# Side-chain swaps in a nanobody against a Listeria Spo0E-like protein

The target is a Spo0E-like sporulation regulatory protein from Listeria, or possibly one domain of it.

Target sequence: MISERQKLLNSIYQQLATVRTHSERYAENVSEKMLNASNKELELILGDVISYQLDYERKMENHPPRRRGDYDYR

Starting nanobody (VHH): EVQLVESGGGLVQPGGSLRLSCVGSGRGVDYYARGWYRQAPGQEPEFLARITFSGSTEYADSVKGRFTISRDLAKSTVYLQMDYLKPEDTAVYYCNAYRFVLDRDAWGQGTQVTVSS

Predicted starting complex, target first:
């Protein structure tokens, strides 16, 4: 049986695999926030990462970069 | 850019009820933690309630049992139902979208709630 915490961690890691391909610094920030995060904080992190990827996709629809790694939402 | 617009404030007698609404716009706004704060003159903003994208809620002890946060995902709208209002609930109420990883807030313009006999 997979715990609620492990489900959250797995979901975040799945999102990060995609996010890391274009936003390595943000993915590092997520990893740092996951250290000692409570389950409530992990829920916040998951929503943040999903929203970040959606914003990336919106920007790529309008202004695709010439090379990978250039996107920084910050 | 996330934009948030509050409505529903007004003047109410003690013991009365109000429902505040916060319409959000922007892609991904429903994945942010959405919440409510209030601020009386000369004081720091006070956290009241939060709802995560998964639907989990959190309340400040000062309002637990009287205030209820809820949402309508189809409208990207978050509500604050305020019951049994007291004069000390008088404040400007702000809705909020919080990005935990980046530690950044987006705020609405605020709506005045006045509880007075």
């Amino acid at each position: 049986m997979i715990s609620e915490r492990q489900k959250l961690l797995n979901s975040i890691y799945q999102q990060l695999a995609t996010v890391r391909t274009h936003s390595e610094r943000y993915a590092e920030n997520v990893s740092e926030k996951m250290l000692n995060a409570s389950n409530k904080e992990l829920e916040l992190i998951l929503g943040d990462v999903i929203s970040y990827q959606l914003d990336y996709e919106r920007k790529m629809e309008n202004h695709p970069p010439r090379r990978r790694g250039d996107y920084d939402y910050r | 850019e996330v934009q948030l617009v509050e409505s529903g404030g007004g003047l109410v007698q003690p013991g009365g009820s109000l429902r505040l609404s916060c319409v959000g716009s922007g892609r991904g706004v429903d994945y942010y933690a959405r919440g409510w704060y209030r601020q009386a003159p000369g004081q720091e903003p006070e956290f009241l309630a939060r709802i995560t994208f998964s639907g989990s809620t959190e309340y400040a002890d000062s309002v637990k049992g009287r205030f209820t946060i809820s949402r309508d995902l189809a409208k990207s709208t978050v509500y604050l139902q305020m019951d049994y209002l007291k004069p000390e609930d008088t404040a400007v109420y702000y809705c909020n979208a919080y990005r935990f990883v980046l530690d950044r807030d987006a705020w609405g313009q605020g709506t005045q709630v006045t509880v007075s006999s």

The site is helical, running from target Y26 to E61. It mixes nonpolar residues (V30, L44, I45, L46, I50, L54) with acidic ones (E41, E43, D48, D55). Initially, the nanobody's CDR1 lies near target G47 to E61, CDR2 near E43 to G47, and CDR3 across Y26 to D48.

Structures and outcomes alike are computed, with effects on binding predicted from modelled interfaces rather than measured. Each candidate is compared with the parent sequence, the best design at that point. Swaps always refer to the nanobody, which is numbered sequentially rather than by an antibody scheme.

## Y31I

Y31I, in CDR1, is predicted to be very harmful. The parent's tyrosine covers target G47, I50, S51 and L54, whereas the isoleucine candidate cannot be placed reliably. Glycine leaves a flat patch on a helix, which a ring probably covers better than a short, branched chain.

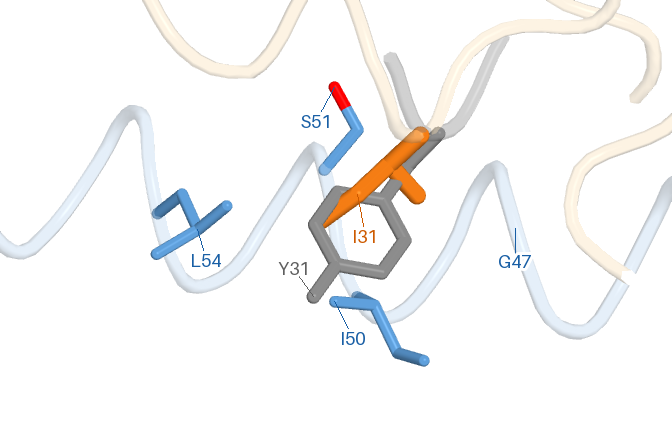
Y31I beside target G47, I50, S51 and L54; in close-ups, the old side chain is gray, the new one orange and target residues blue. Only one of the repeated predictions is pictured each time, with dashes for its possible hydrogen bonds; the text follows the consensus of the predictions, so the two can differ.

## A33Y

With A33Y in CDR1, the modelled interface deteriorates. Alanine only grazes target L44, while tyrosine rests against it and binder F53 gains contact with target E43. However, binder G28 and Y32 lose their hydrogen bonds to target S51, and binder R27 leaves target R58. The bulky ring may shift the loop.

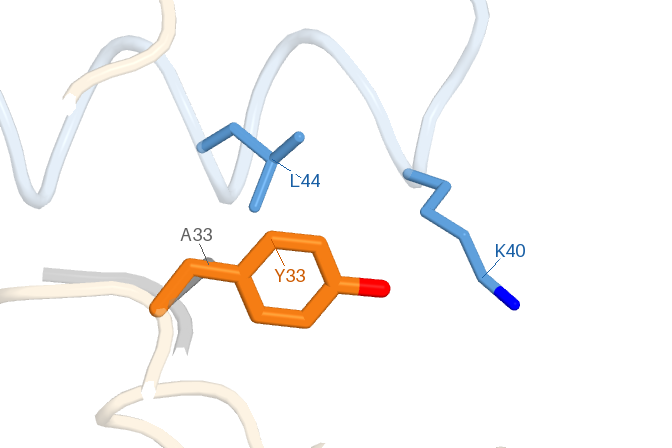
A33Y with target K40 and L44.

## V101M

The CDR3 swap V101M scores below the parent sequence. Methionine keeps valine's contacts with target Y26, N29, V30, I45 and D48, including the backbone hydrogen bond to D48, and also reaches K33. Binder F100 loses K33, binder Y31 loses target S51, and the salt bridge from binder R27 to target E61 disappears. The longer chain seems to crowd its neighbour.

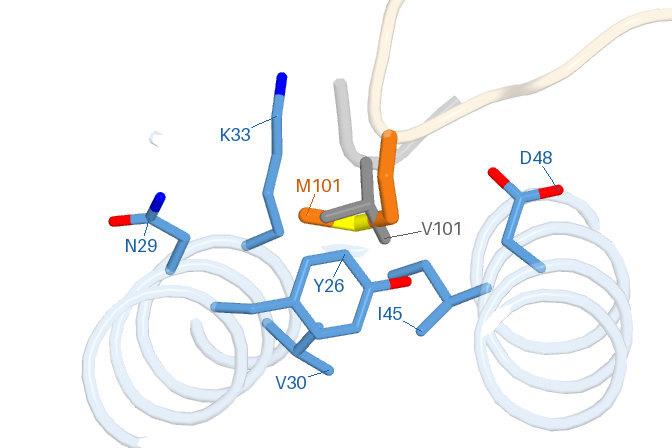
V101M among target Y26, N29, V30, K33, I45 and D48.

## Y31Q

Predicted affinity is far lower with Y31Q. No dependable binding arrangement emerges. Glutamine can form hydrogen bonds, but presumably lacks the broad surface that tyrosine presents to target G47, I50 and L54.

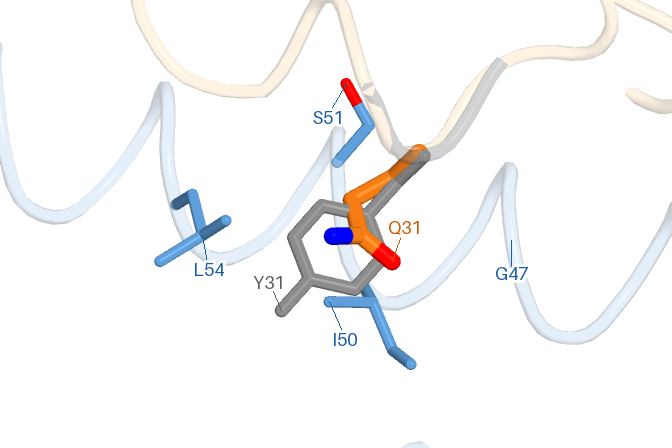
Y31Q near target G47, I50, S51 and L54.

## L102D and R104N

Together, the CDR3 swaps L102D and R104N are predicted to be deleterious. Leucine touches target Y26, and arginine sits near the similarly charged target R74, but neither replacement makes a lasting contact. Binder G28 and Y32 also lose their hydrogen bonds to target S51. Losing nonpolar contact may outweigh any relief of repulsion, although the swaps are not tested separately.

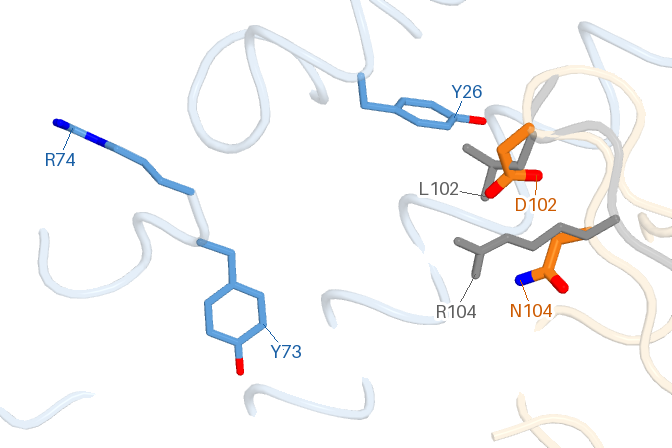
L102D and R104N with target Y26, Y73 and R74.

## Y31R and V101A

The candidate combining Y31R and V101A scores far below the parent sequence. Its position on the target is uncertain. Arginine replaces the ring over target G47 and I50, while alanine offers less surface to target V30 and I45. Either swap could be responsible.

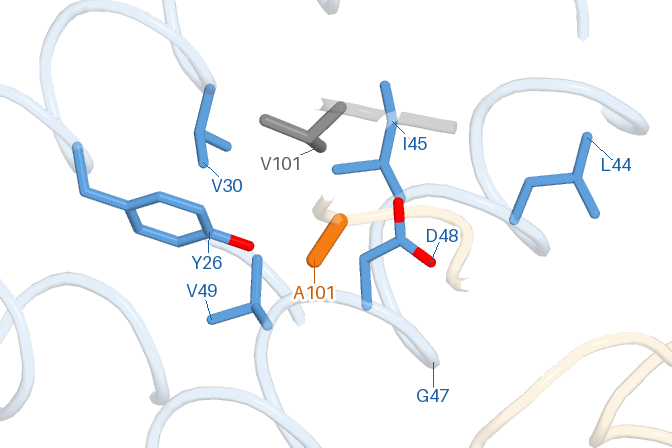
V101A, laid onto the parent's pose, with target Y26, V30, L44, I45, G47, D48 and V49.

## F53I and V101D

Pairing F53I in CDR2 with V101D is predicted to be strongly deleterious. The model finds no convincing placement. The parent's F53 lies against target L46 and G47, and its V101 occupies a largely nonpolar patch beside target D48. An aspartate there could be both buried and repelled, but the lost ring may also matter.

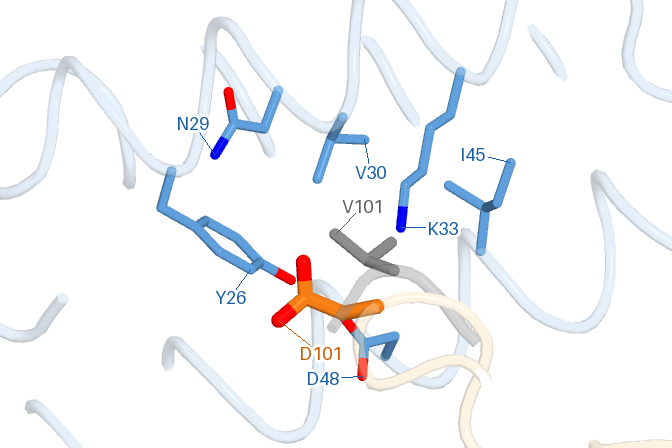
V101D among target Y26, N29, V30, K33, I45 and D48.

## F100D

With F100D in CDR3, predicted affinity is much lower. Phenylalanine nestles among target K33, E41, L44 and I45, with its backbone hydrogen-bonded to D48; the aspartate candidate has no trustworthy pose. A carboxylate probably suits neither the nonpolar residues nor the nearby acids, despite the presence of K33.

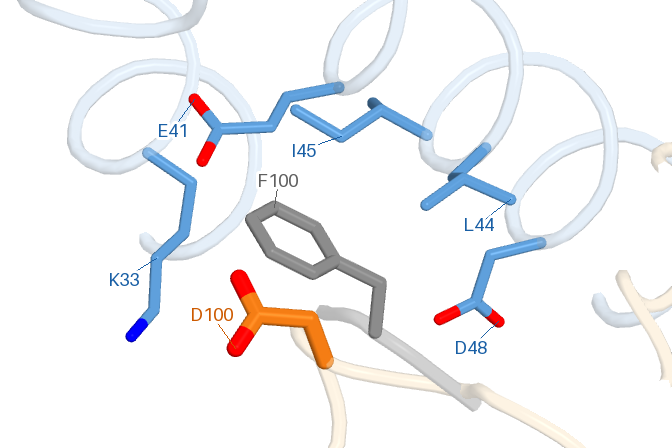
F100D with target K33, E41, L44, I45 and D48.

## S54L

The modelled interface improves with S54L in CDR2. Serine's hydrogen bond to target E43 gives way to leucine resting against the same residue, while binder G28 and Y32 lose their hydrogen bonds to target S51. Glutamate has a nonpolar stem, and covering it may be worth more than an exposed hydrogen bond. S54L enters the parent sequence.

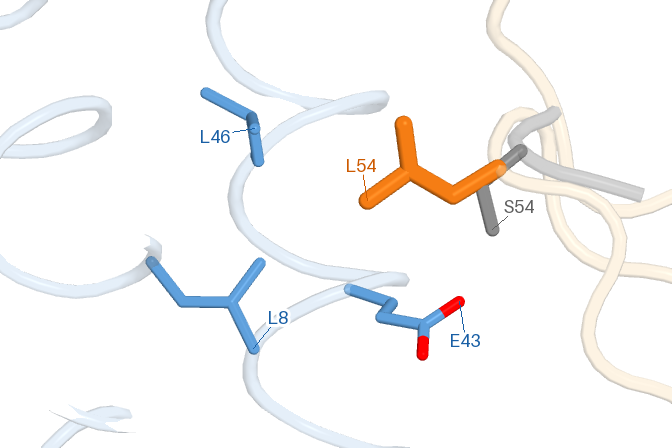
S54L near target L8, E43 and L46.

## Y32H and F100V

The combination of Y32H in CDR1 and F100V is predicted to be neutral. Histidine hydrogen-bonds to target S51, which tyrosine merely touches in this parent. Valine gives up target K33 and E41 but keeps L44, I45 and the backbone bond to D48. Binder R99 gains salt bridges to target D48 and D55, and the backbone of binder L102 bonds to D48. Gains and losses may cancel, and neither swap is kept.

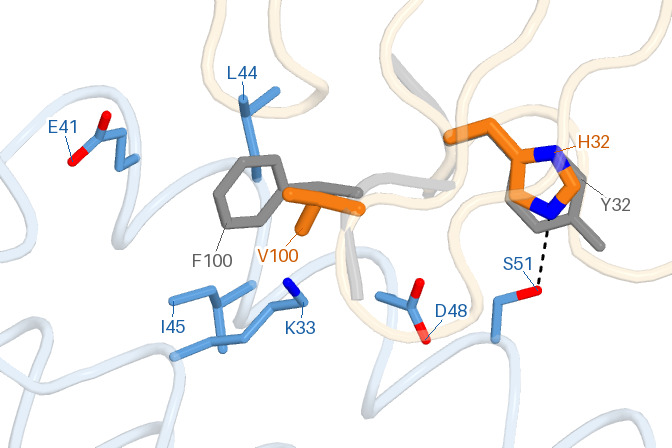
F100V and Y32H with target K33, E41, L44, I45, D48 and S51.

## F100W

F100W scores far below the parent sequence. Tryptophan touches the same target residues as phenylalanine, but binder V101 loses target N29 and I45 while gaining K33, and binder L102 picks up target Y52. The larger ring may push the loop out of position, though these shifts do not fully explain so large a penalty.

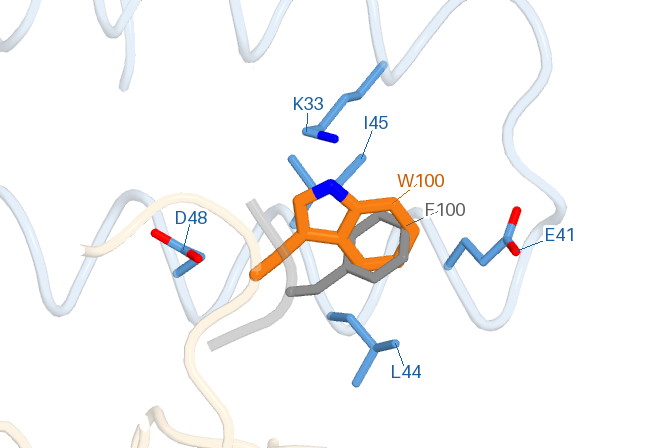
F100W among target K33, E41, L44, I45 and D48.

## Y31R

On its own, Y31R is predicted to be very harmful. Arginine retains target G47 and I50 but exchanges L54 for S51. Binder G28 regains its bond to target S51, while binder R27 loses its salt bridge to target E61. A flexible, charged chain appears to be a poor substitute for the ring on this mostly nonpolar surface.

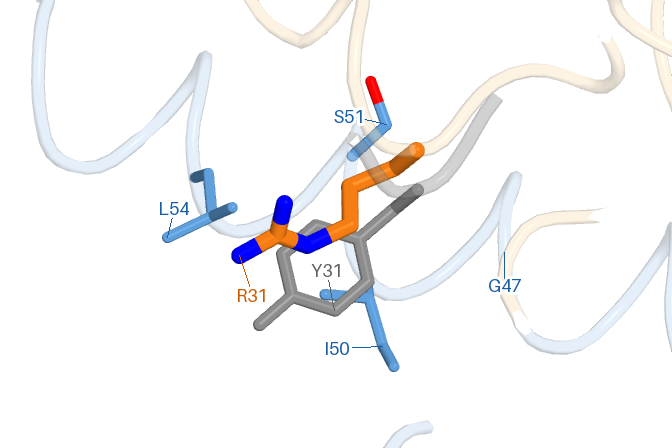
Y31R beside target G47, I50, S51 and L54.

## Y32R and A33L

Predicted affinity is higher when Y32R accompanies A33L. Arginine turns simple contact with target S51 into a hydrogen bond and forms a salt bridge to D55. Leucine settles against target L44, which alanine scarcely reaches. Binder G28 recovers its bond to S51, although binder R27 and V101 lose target R58 and N29, respectively. Leucine may fill the space less disruptively than tyrosine, but the credit cannot be divided. Both swaps join the parent sequence.

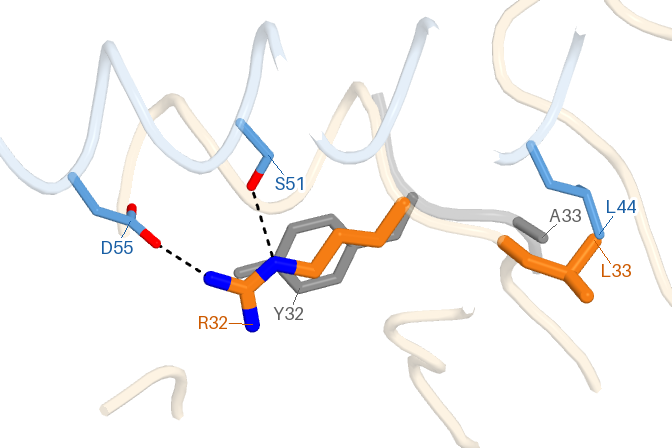
Y32R and A33L with target L44, S51 and D55.

## G28H and Y31W

Introducing G28H and Y31W into CDR1 is predicted to be harmful. Histidine keeps glycine's backbone bond to target S51 and adds side-chain contact with S51, L54, D55 and R58. Tryptophan covers the same residues as tyrosine, and binder V101 regains target N29. However, binder R32 loses its salt bridge to target D55, and binder F53 loses target I50. The added bulk may displace neighbouring side chains.

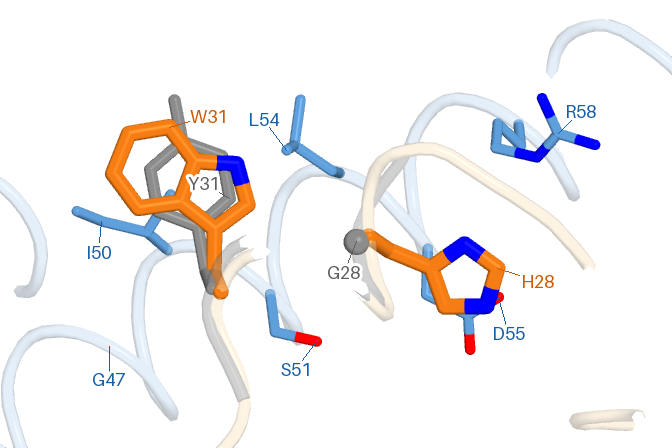
Y31W and G28H along target G47, I50, S51, L54, D55 and R58.

## F100L

The modelled interface deteriorates sharply with F100L. Leucine keeps target K33, I45 and the backbone bond to D48, but loses E41 and L44. Binder G28 and R32 lose their bonds to target S51, and R32 its salt bridge to D55. New contacts from binder R27, T57 and Y98 to target R58, K40 and L44, respectively, suggest that the nanobody shifts. Hydrophobicity alone seems insufficient here.

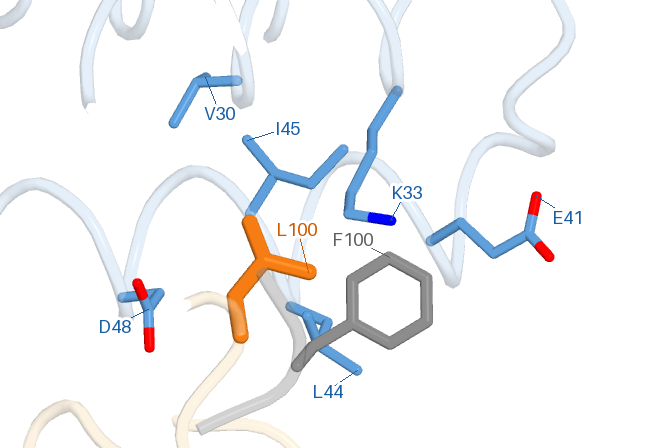
F100L with target V30, K33, E41, L44, I45 and D48.

## R32L and S56A

R32L, together with S56A in CDR2, is predicted to be beneficial. Leucine lies against target S51, giving up arginine's hydrogen bond to it and the salt bridge to D55. Binder R99 gains a hydrogen bond to S51, perhaps taking over that polar role, and binder V101 regains target N29. Position 56 only brushes target E43 as either serine or alanine, and its contribution is unresolved. Both swaps are carried forward.

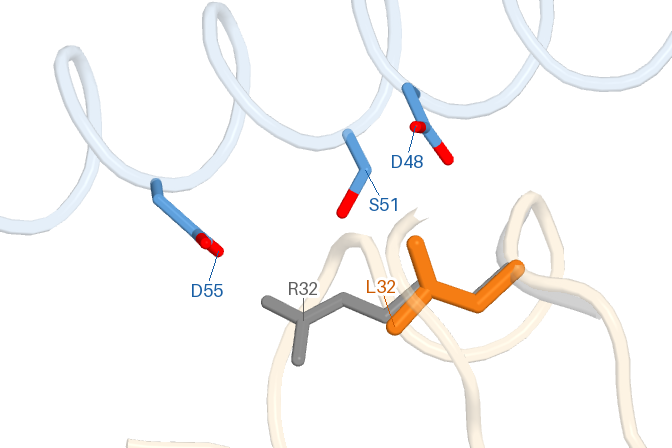
R32L near target D48, S51 and D55.

## Y31L and V101K

With Y31L and V101K, predicted affinity is far lower. No reliable complex is obtained. Leucine removes the ring from target G47, I50 and L54, while lysine brings a long, charged chain toward target V30 and I45, close to K33. Both changes plausibly contribute.

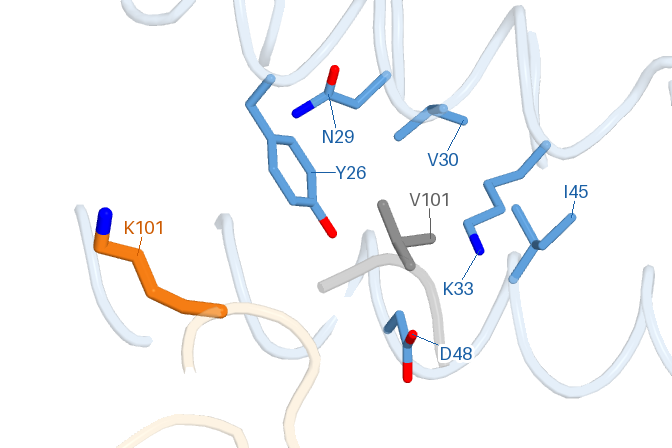
V101K, laid onto the parent's pose, with target Y26, N29, V30, K33, I45 and D48.

## Y31R and L102I

The candidate carrying Y31R and L102I scores below the parent sequence. Arginine keeps target G47 and I50 but loses L54, and binder R99 loses its salt bridge to target D55. Isoleucine retains target Y26 and adds Y73. The penalty is smaller than for Y31R alone, but the parent also differs, so L102I cannot be credited.

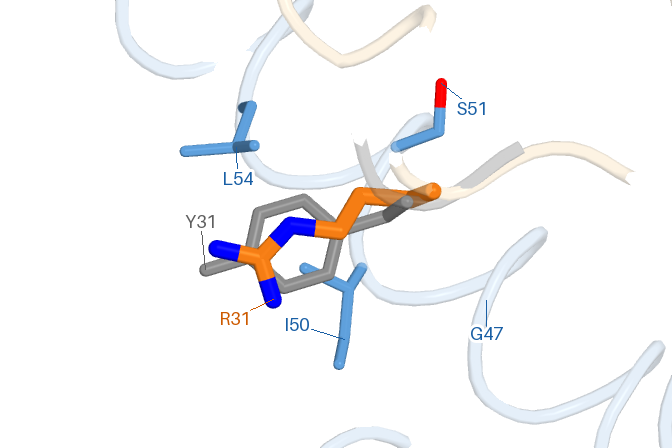
Y31R with target G47, I50, S51 and L54.

## Final design and site preferences

The best design overall is the candidate from R32L and S56A. It differs from the start by Y32L, A33L, S54L and S56A, scores far above it, and has a confidently predicted interface.

Final sequence: EVQLVESGGGLVQPGGSLRLSCVGSGRGVDYLLRGWYRQAPGQEPEFLARITFLGATEYADSVKGRFTISRDLAKSTVYLQMDYLKPEDTAVYYCNAYRFVLDRDAWGQGTQVTVSS

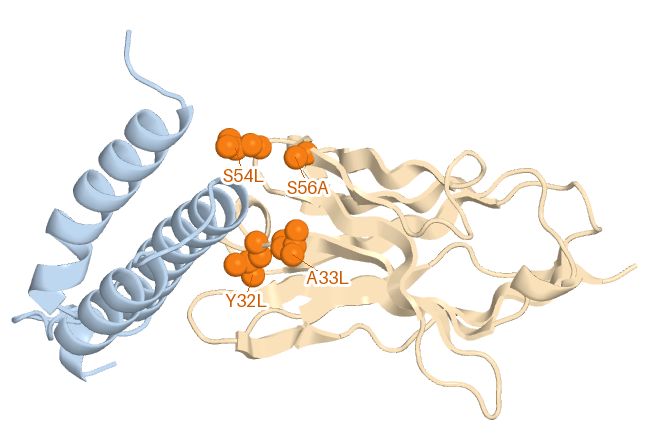
The final complex, with the target pale blue, the nanobody pale orange and side chains that differ from the start as orange spheres.

The predictions favor keeping binder Y31 over target G47, I50 and L54, since every candidate replacing it scores lower. They also favor binder F100 and V101 around target I45, with their backbones bonded to D48. Position 100 appears sensitive to shape as well as polarity: aspartate, leucine and tryptophan are heavily penalized, while valine is tolerated in a candidate that also carries Y32H. At position 101, compact valine is preferred to methionine, the only replacement tested alone.

Around this core, the predictions favor leucine at binder position 54 against target E43 and, on evidence from paired swaps, at positions 32 and 33 against target S51 and L44. Binder F53 and L102 supply further nonpolar contact. Polar links in the final model include binder R27 to target E61, G28 to S51, T52 to E43, and R99 to S51 and D55.

The changes to avoid, according to the predictions, are loss of the tyrosine at binder position 31, charge at positions 100 and probably 101, and oversized side chains at 33, 100 or 101, whose bulk tends to cost their neighbours contacts.